# Changing a minibinder against a YdhG-like protein

The target was a YdhG-like domain-containing protein from Bacteroidota.

Target sequence: MDGLALFNSYLNKQQDSFKPCLIALRNLVLSIAPYAEETFSYQVHCFKHHYMLVGIGVTKDFCSLYTMSPKLVKSMKDELKGCKVSGTTIHFSPADALPEPLITKIILERIRQNELLAATRKK

Starting minibinder: DEDDITEEIEEMIEEIMEMAESSSFSKRLSQIARQIRPGNAETIEEIEEELEEETKDDAEDDGDGATTIAILLALEAVKEILRD

Backbone model:
């Protein structure tokens, strides 16, 4: 519930070169899912909507988006050809502008997956 | 409806385990992760404790740390669905 404070705590531990990318990623996630709860798991800044949604963090030389969905990555294989992908995690250079349309599509699909599961569980 | 959730969870687990086998994800963590499924009678708390213990020392290892963390986060998501 102190999502900004939690994020700032993580951000302050990172090298300055990664901070704009992390801020841009967080702002994009929250622009699409302003209701998302922010939490911290396995050294990653995470977002929840019903369940874990996505995570963001620094891995080696990249700003990374943790999609947490192998199904999503498989379904978007062609769209991800231009990206560096490890498992379900997509890596972005902190020096480059984020591909906002692609990331938006990912977040919307993750929201759809979580809302479907939550609706099915409550039946 | 319960069968639909069970099938989705099983598919999620199978795809996560496929990722684990194609990476440097440890065999012990893979065995613990297989306990996270609908037909398993083990308590979720015991599985969660084992996962947390196994990740304490792995955080900074090699270039595959991001893949290990991605797998653990995906398993955490499955665990939340199972608790719901």

All structures and outcomes here were predicted by a model, and none was tested in the laboratory.

1. The first round, L73T+D84T, lowered predicted affinity relative to the starting design, which remained the incumbent. In binder helix 4, L73 had rested against target Y42, V44, Y66 and M68, while the binder's terminal D84 had hydrogen-bonded to target Y51 and R121. The variant could not be placed reliably. A small, polar threonine probably suited that hydrophobic patch poorly, although D84T may have contributed.

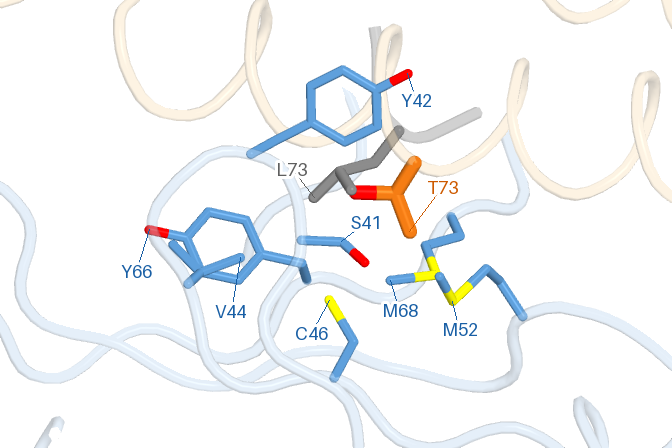
L73T amid target residues including Y42, V44, Y66 and M68, with the old side chain gray, the new one orange and the target's residues blue. These views use one predicted model apiece and draw its polar contacts as dashes; only those that persist from model to model count as bonds in the text.

2. With E48Q+I81L, predicted binding was essentially unchanged, and the incumbent stayed. Binder position 48, in helix 3, went from having no steady partner to hydrogen-bonding with target Y42. In helix 4, L81 kept isoleucine's backbone hydrogen bond to target R121 but not its packing against Y51 and L117. Binder helix 1 also lost contacts, so gains and losses may have cancelled.

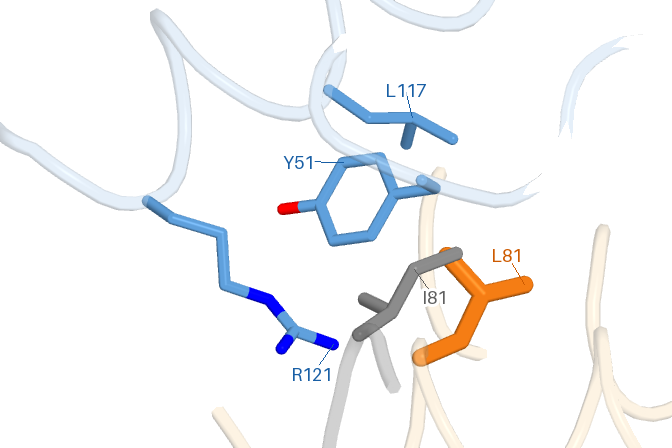
I81L beside target Y51, L117 and R121.

3. I5V+E80D performed on a par with the incumbent in silico and was not kept. In binder helix 1, V5 still met target T120 and R121 and added L117. In helix 4, D80 preserved glutamate's salt bridge to target K48 and its contacts with Y51 and M52. Both sites apparently tolerated a shorter side chain of similar chemistry.

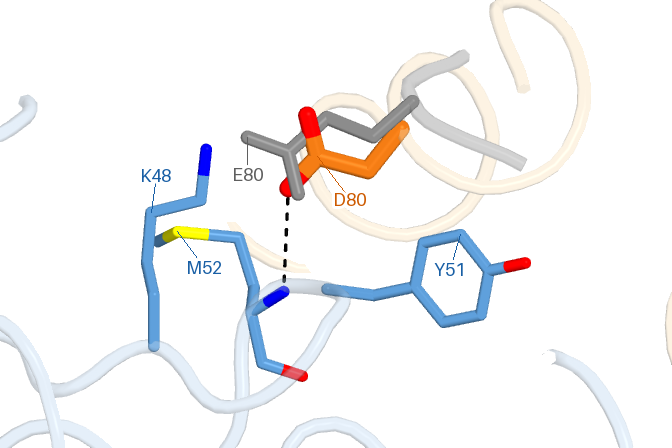
E80D with target K48, Y51 and M52.

4. T55I+G63D left predicted affinity about level, so neither change was adopted. Binder T55, in helix 3, had only grazed target Y42, and isoleucine found no steady partner. In helix 4, G63 had brushed target K60, whereas aspartate formed a salt bridge with target K84. Such bridges often add little, because both charges give up favorable interactions with water.

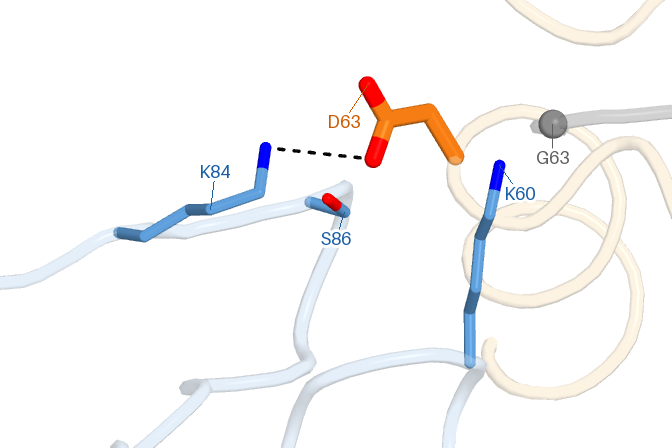
G63D near target K60, K84 and S86.

5. L82Q+D84Q was predicted to impair binding and was dropped. The model gave no trustworthy arrangement of the complex. Binder L82 had scarcely reached target R121, but may have helped hold helix 4 in the fold. Replacing binder D84 removed a negative charge beside that arginine and may have disturbed the hydrogen bond to target Y51. Either change could have been responsible.

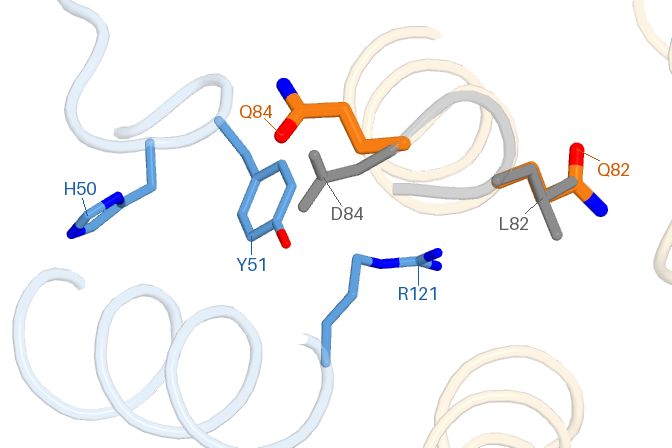
L82Q+D84Q beside target H50, Y51 and R121.

6. E15D+E48Q outperformed the starting design in silico and became the incumbent. In binder helix 1, D15 retained the contact with target P70 and the salt bridge to K74, but lost a hydrogen bond to the K71 backbone. Binder Q48 again bonded to target Y42. Elsewhere, binder D84 gained packing against target R121, while binder I16, A66 and A74 lost contacts. This mixed picture did not clearly explain the gain.

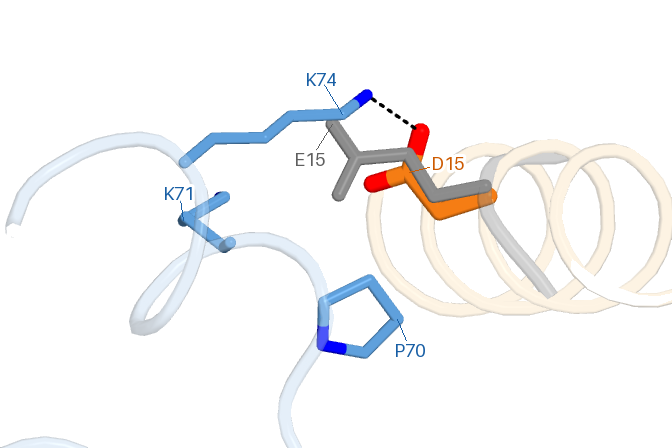
E15D with target P70, K71 and K74.

7. After I69E+L72F, the design was about as likely to bind as before, by the model, and the incumbent stood. In binder helix 4, E69 touched target Y42 and V44 as well as isoleucine's partner Y66, and F72 lay against target Y42 as leucine had. Binder Q48 lost its hydrogen bond to that tyrosine, perhaps offsetting the added contacts.

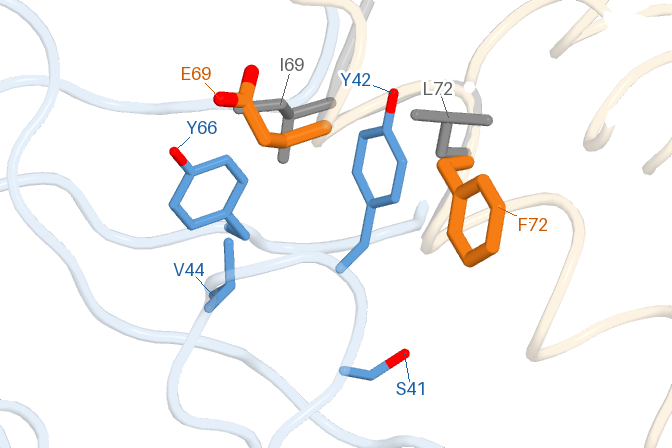
I69E+L72F among target S41, Y42, V44 and Y66.

8. E60N+L73P reduced predicted binding and was discarded. Binder E60, in a loop, had no steady partner, whereas L73 had nestled among target S41, Y42, V44, Y66 and M68. The variant's placement was too uncertain to read contacts from. Proline was the likelier cause, since it both removes leucine's reach and tends to break a helix.

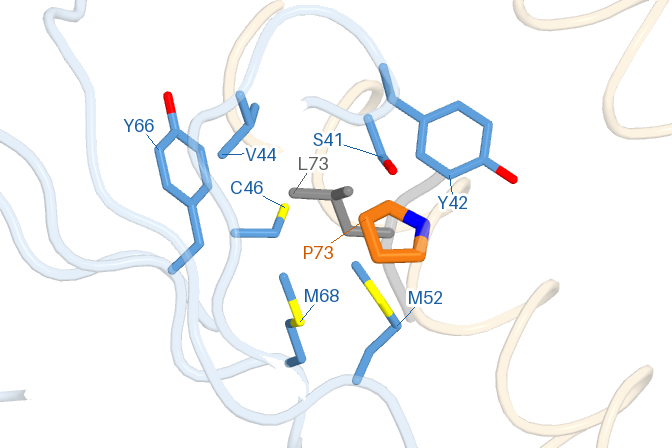
L73P amid target residues including S41, Y42, V44, Y66 and M68.

9. E2V+E60Q made no appreciable difference to predicted affinity and was not carried forward. Valine removed the salt bridge from binder position 2 to target R121, while binder D84 gained a backbone hydrogen bond to that arginine. Binder position 60 still lacked a steady contact. Neither glutamate seemed essential.

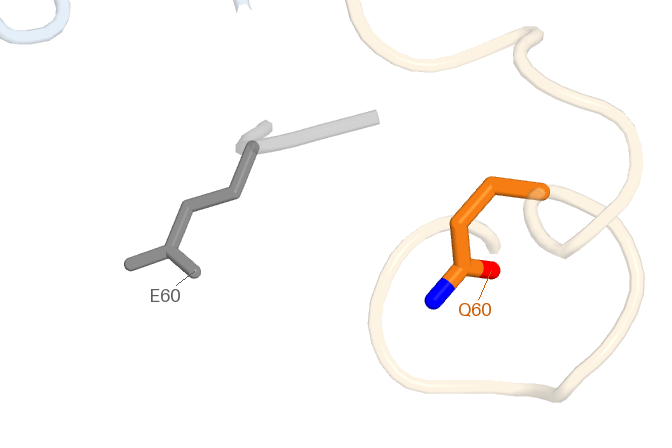
E60Q, with the old binder superimposed on the new pose and no target residue near enough to draw.

10. E11D+L73K made the design far less likely to bind, by the model, and the incumbent was retained. Binder E11, in helix 1, had only skimmed target K71. No dependable complex emerged, but lysine at binder position 73 would have put a charge into the hydrophobic patch around target V44, Y66 and M68. The cost of burying it plausibly explained the large drop.

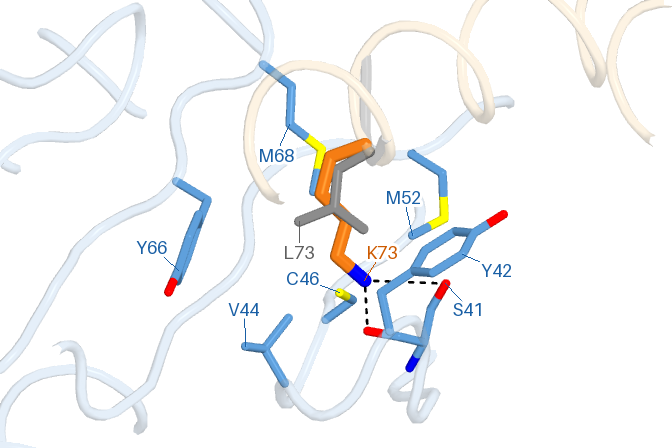
L73K amid target residues including Y42, V44, Y66 and M68.

11. E8L+E18W raised predicted affinity and supplied the next incumbent. Both changes gave up salt bridges from binder helix 1. L8 lost the one to target K71 but stayed against L117, while W18 exchanged the one to target K74 for packing across P70, K74, G87 and T88. A broad ring may have suited this surface, since proline, glycine and the stem of lysine all offer nonpolar contact.

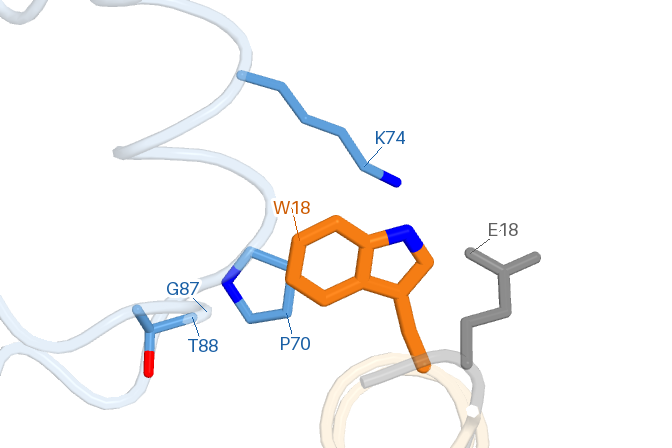
E18W with target P70, K74, G87 and T88.

12. W18E+L72G underperformed in silico and was set aside. Binder E18 recovered its salt bridge to target K74 and touched P70, but no longer covered G87 and T88. Binder G72 hardly reached target Y42, on which leucine had leaned, and glycine may also have loosened helix 4. The result fitted a useful role for tryptophan without isolating it.

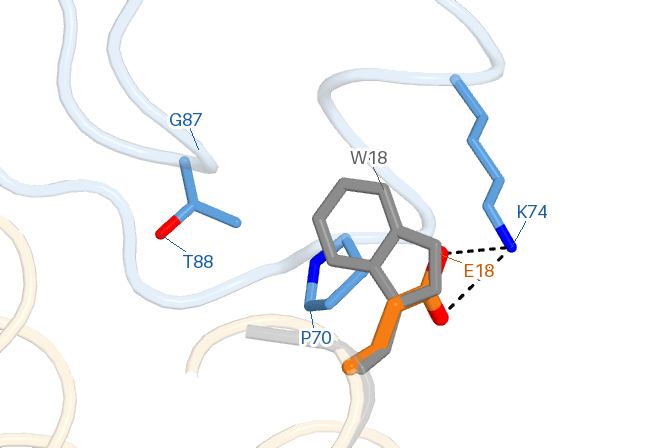
W18E with target P70, K74, G87 and T88.

13. With D62L+I81L, predicted binding improved, and both changes entered the incumbent. In the binder loop before helix 4, D62 had merely brushed target K60, whereas leucine settled against target T59, F62, K84 and H91. Binder L81 kept isoleucine's contacts and added packing with target L117 and R121. Because I81L had been part of a neutral pair in round 2, the loop's new nonpolar contact seemed the likelier contributor.

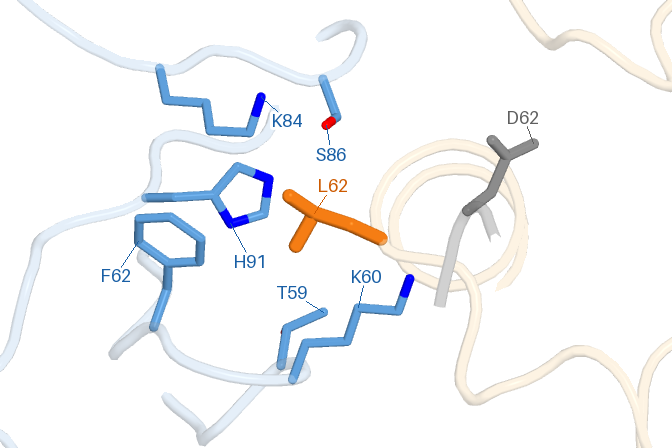
D62L near target T59, K60, F62, K84, S86 and H91, with the old binder superimposed on the new pose.

14. A66V+A74M was predicted to improve binding and took over as the incumbent. Both alanines in binder helix 4 had made only glancing contact. V66 now fitted against target T59, S86, T89 and H91, and M74 reached target M68 and P70. The larger nonpolar side chains presumably filled spare room, outweighing a few contacts lost elsewhere.

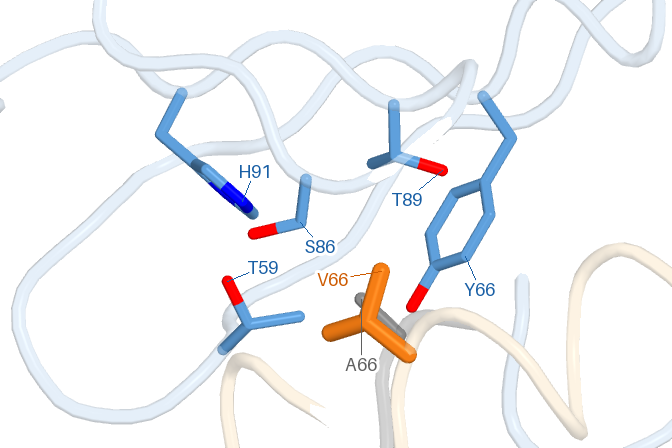
A66V among target T59, Y66, S86, T89 and H91.

15. E60G+T67N gave lower predicted affinity, leaving the incumbent in place. Binder position 60 stayed at the fringe of target K60, and N67 in helix 4 just grazed target S86 and G87, where threonine had made no steady contact. The contacts did not explain the loss. Glycine may have made the loop too flexible, or asparagine may have suited the helix poorly.

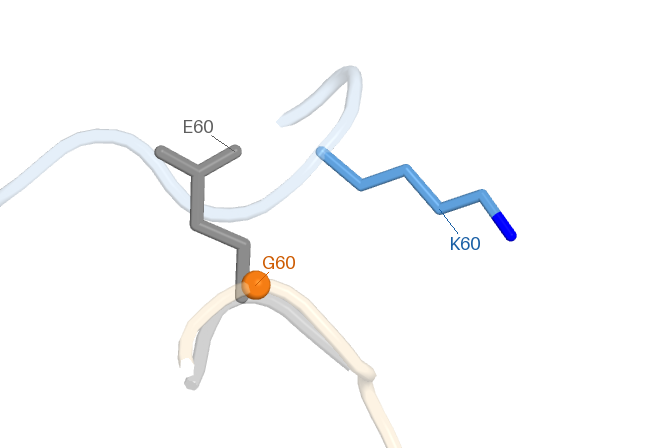
E60G beside target K60.

16. L8K+V66A left the design less likely to bind, by the model, and was not adopted. Binder K8 kept leucine's contact with target L117 but lost T120, and brought a positive charge near target K71. Binder A66 gave up valine's close fit with target T59, S86, T89 and H91. Either lost packing or charge repulsion could have mattered.

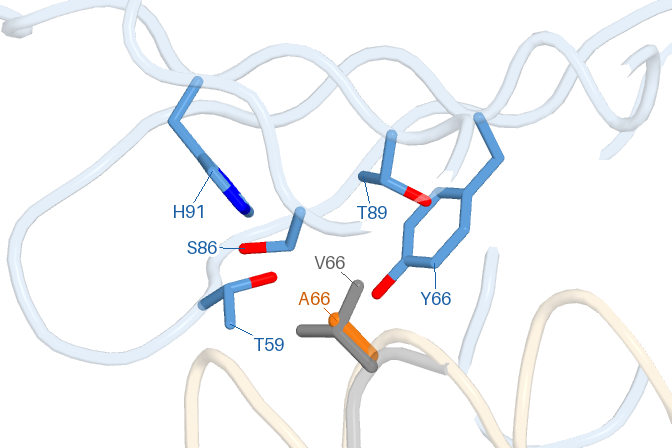
V66A among target T59, Y66, S86, T89 and H91.

The best design came from round 14 and carried E8L+E15D+E18W+E48Q+D62L+A66V+A74M+I81L. It far outperformed the starting design in silico, and its interface was modelled with confidence.

Final minibinder: DEDDITELIEEMIEDIMWMAESSSFSKRLSQIARQIRPGNAETIEEIQEELEEETKDDAEDLGDGVTTIAILLMLEAVKELLRD

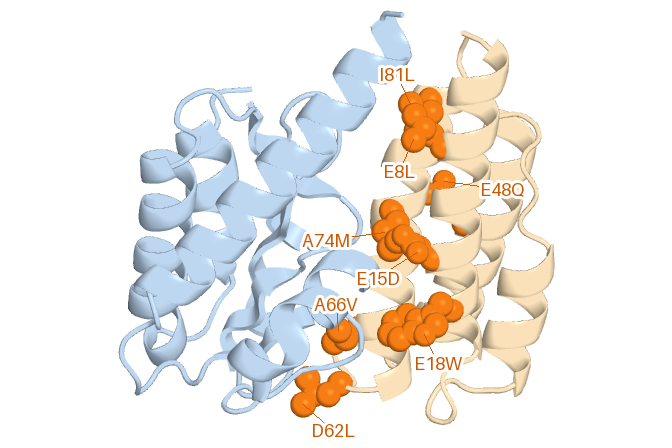
The final complex, with the target pale blue, the binder pale orange and side chains that differ from the start as orange spheres.

For this target, the predictions favored a nonpolar face along binder helix 4 and the preceding loop. Its center was L73, against target Y42, V44, Y66 and M68, flanked by binder I69 and L72. Leucine at 62 and valine at 66 extended it toward target T59 and H91, and methionine at 74 toward target M68 and P70. On binder helix 1, the favored design had a large aromatic at 18 over target P70 and K74, and leucine at 8 against target L117 and T120. Around these, binder Q48 and E76 hydrogen-bonded to target Y42, while the acidic binder residues E80 and D84 paired with target K48 and R121, respectively.

The predictions argued against threonine, proline or lysine at binder position 73. More tentatively, they disfavored shrinking 18, 66 or 72, neutralizing 84, and placing lysine at 8 or glycine at 60. Since changes always came in pairs, each preference remained an inference, but broader nonpolar contact accompanied higher predicted affinity more often than new salt bridges did.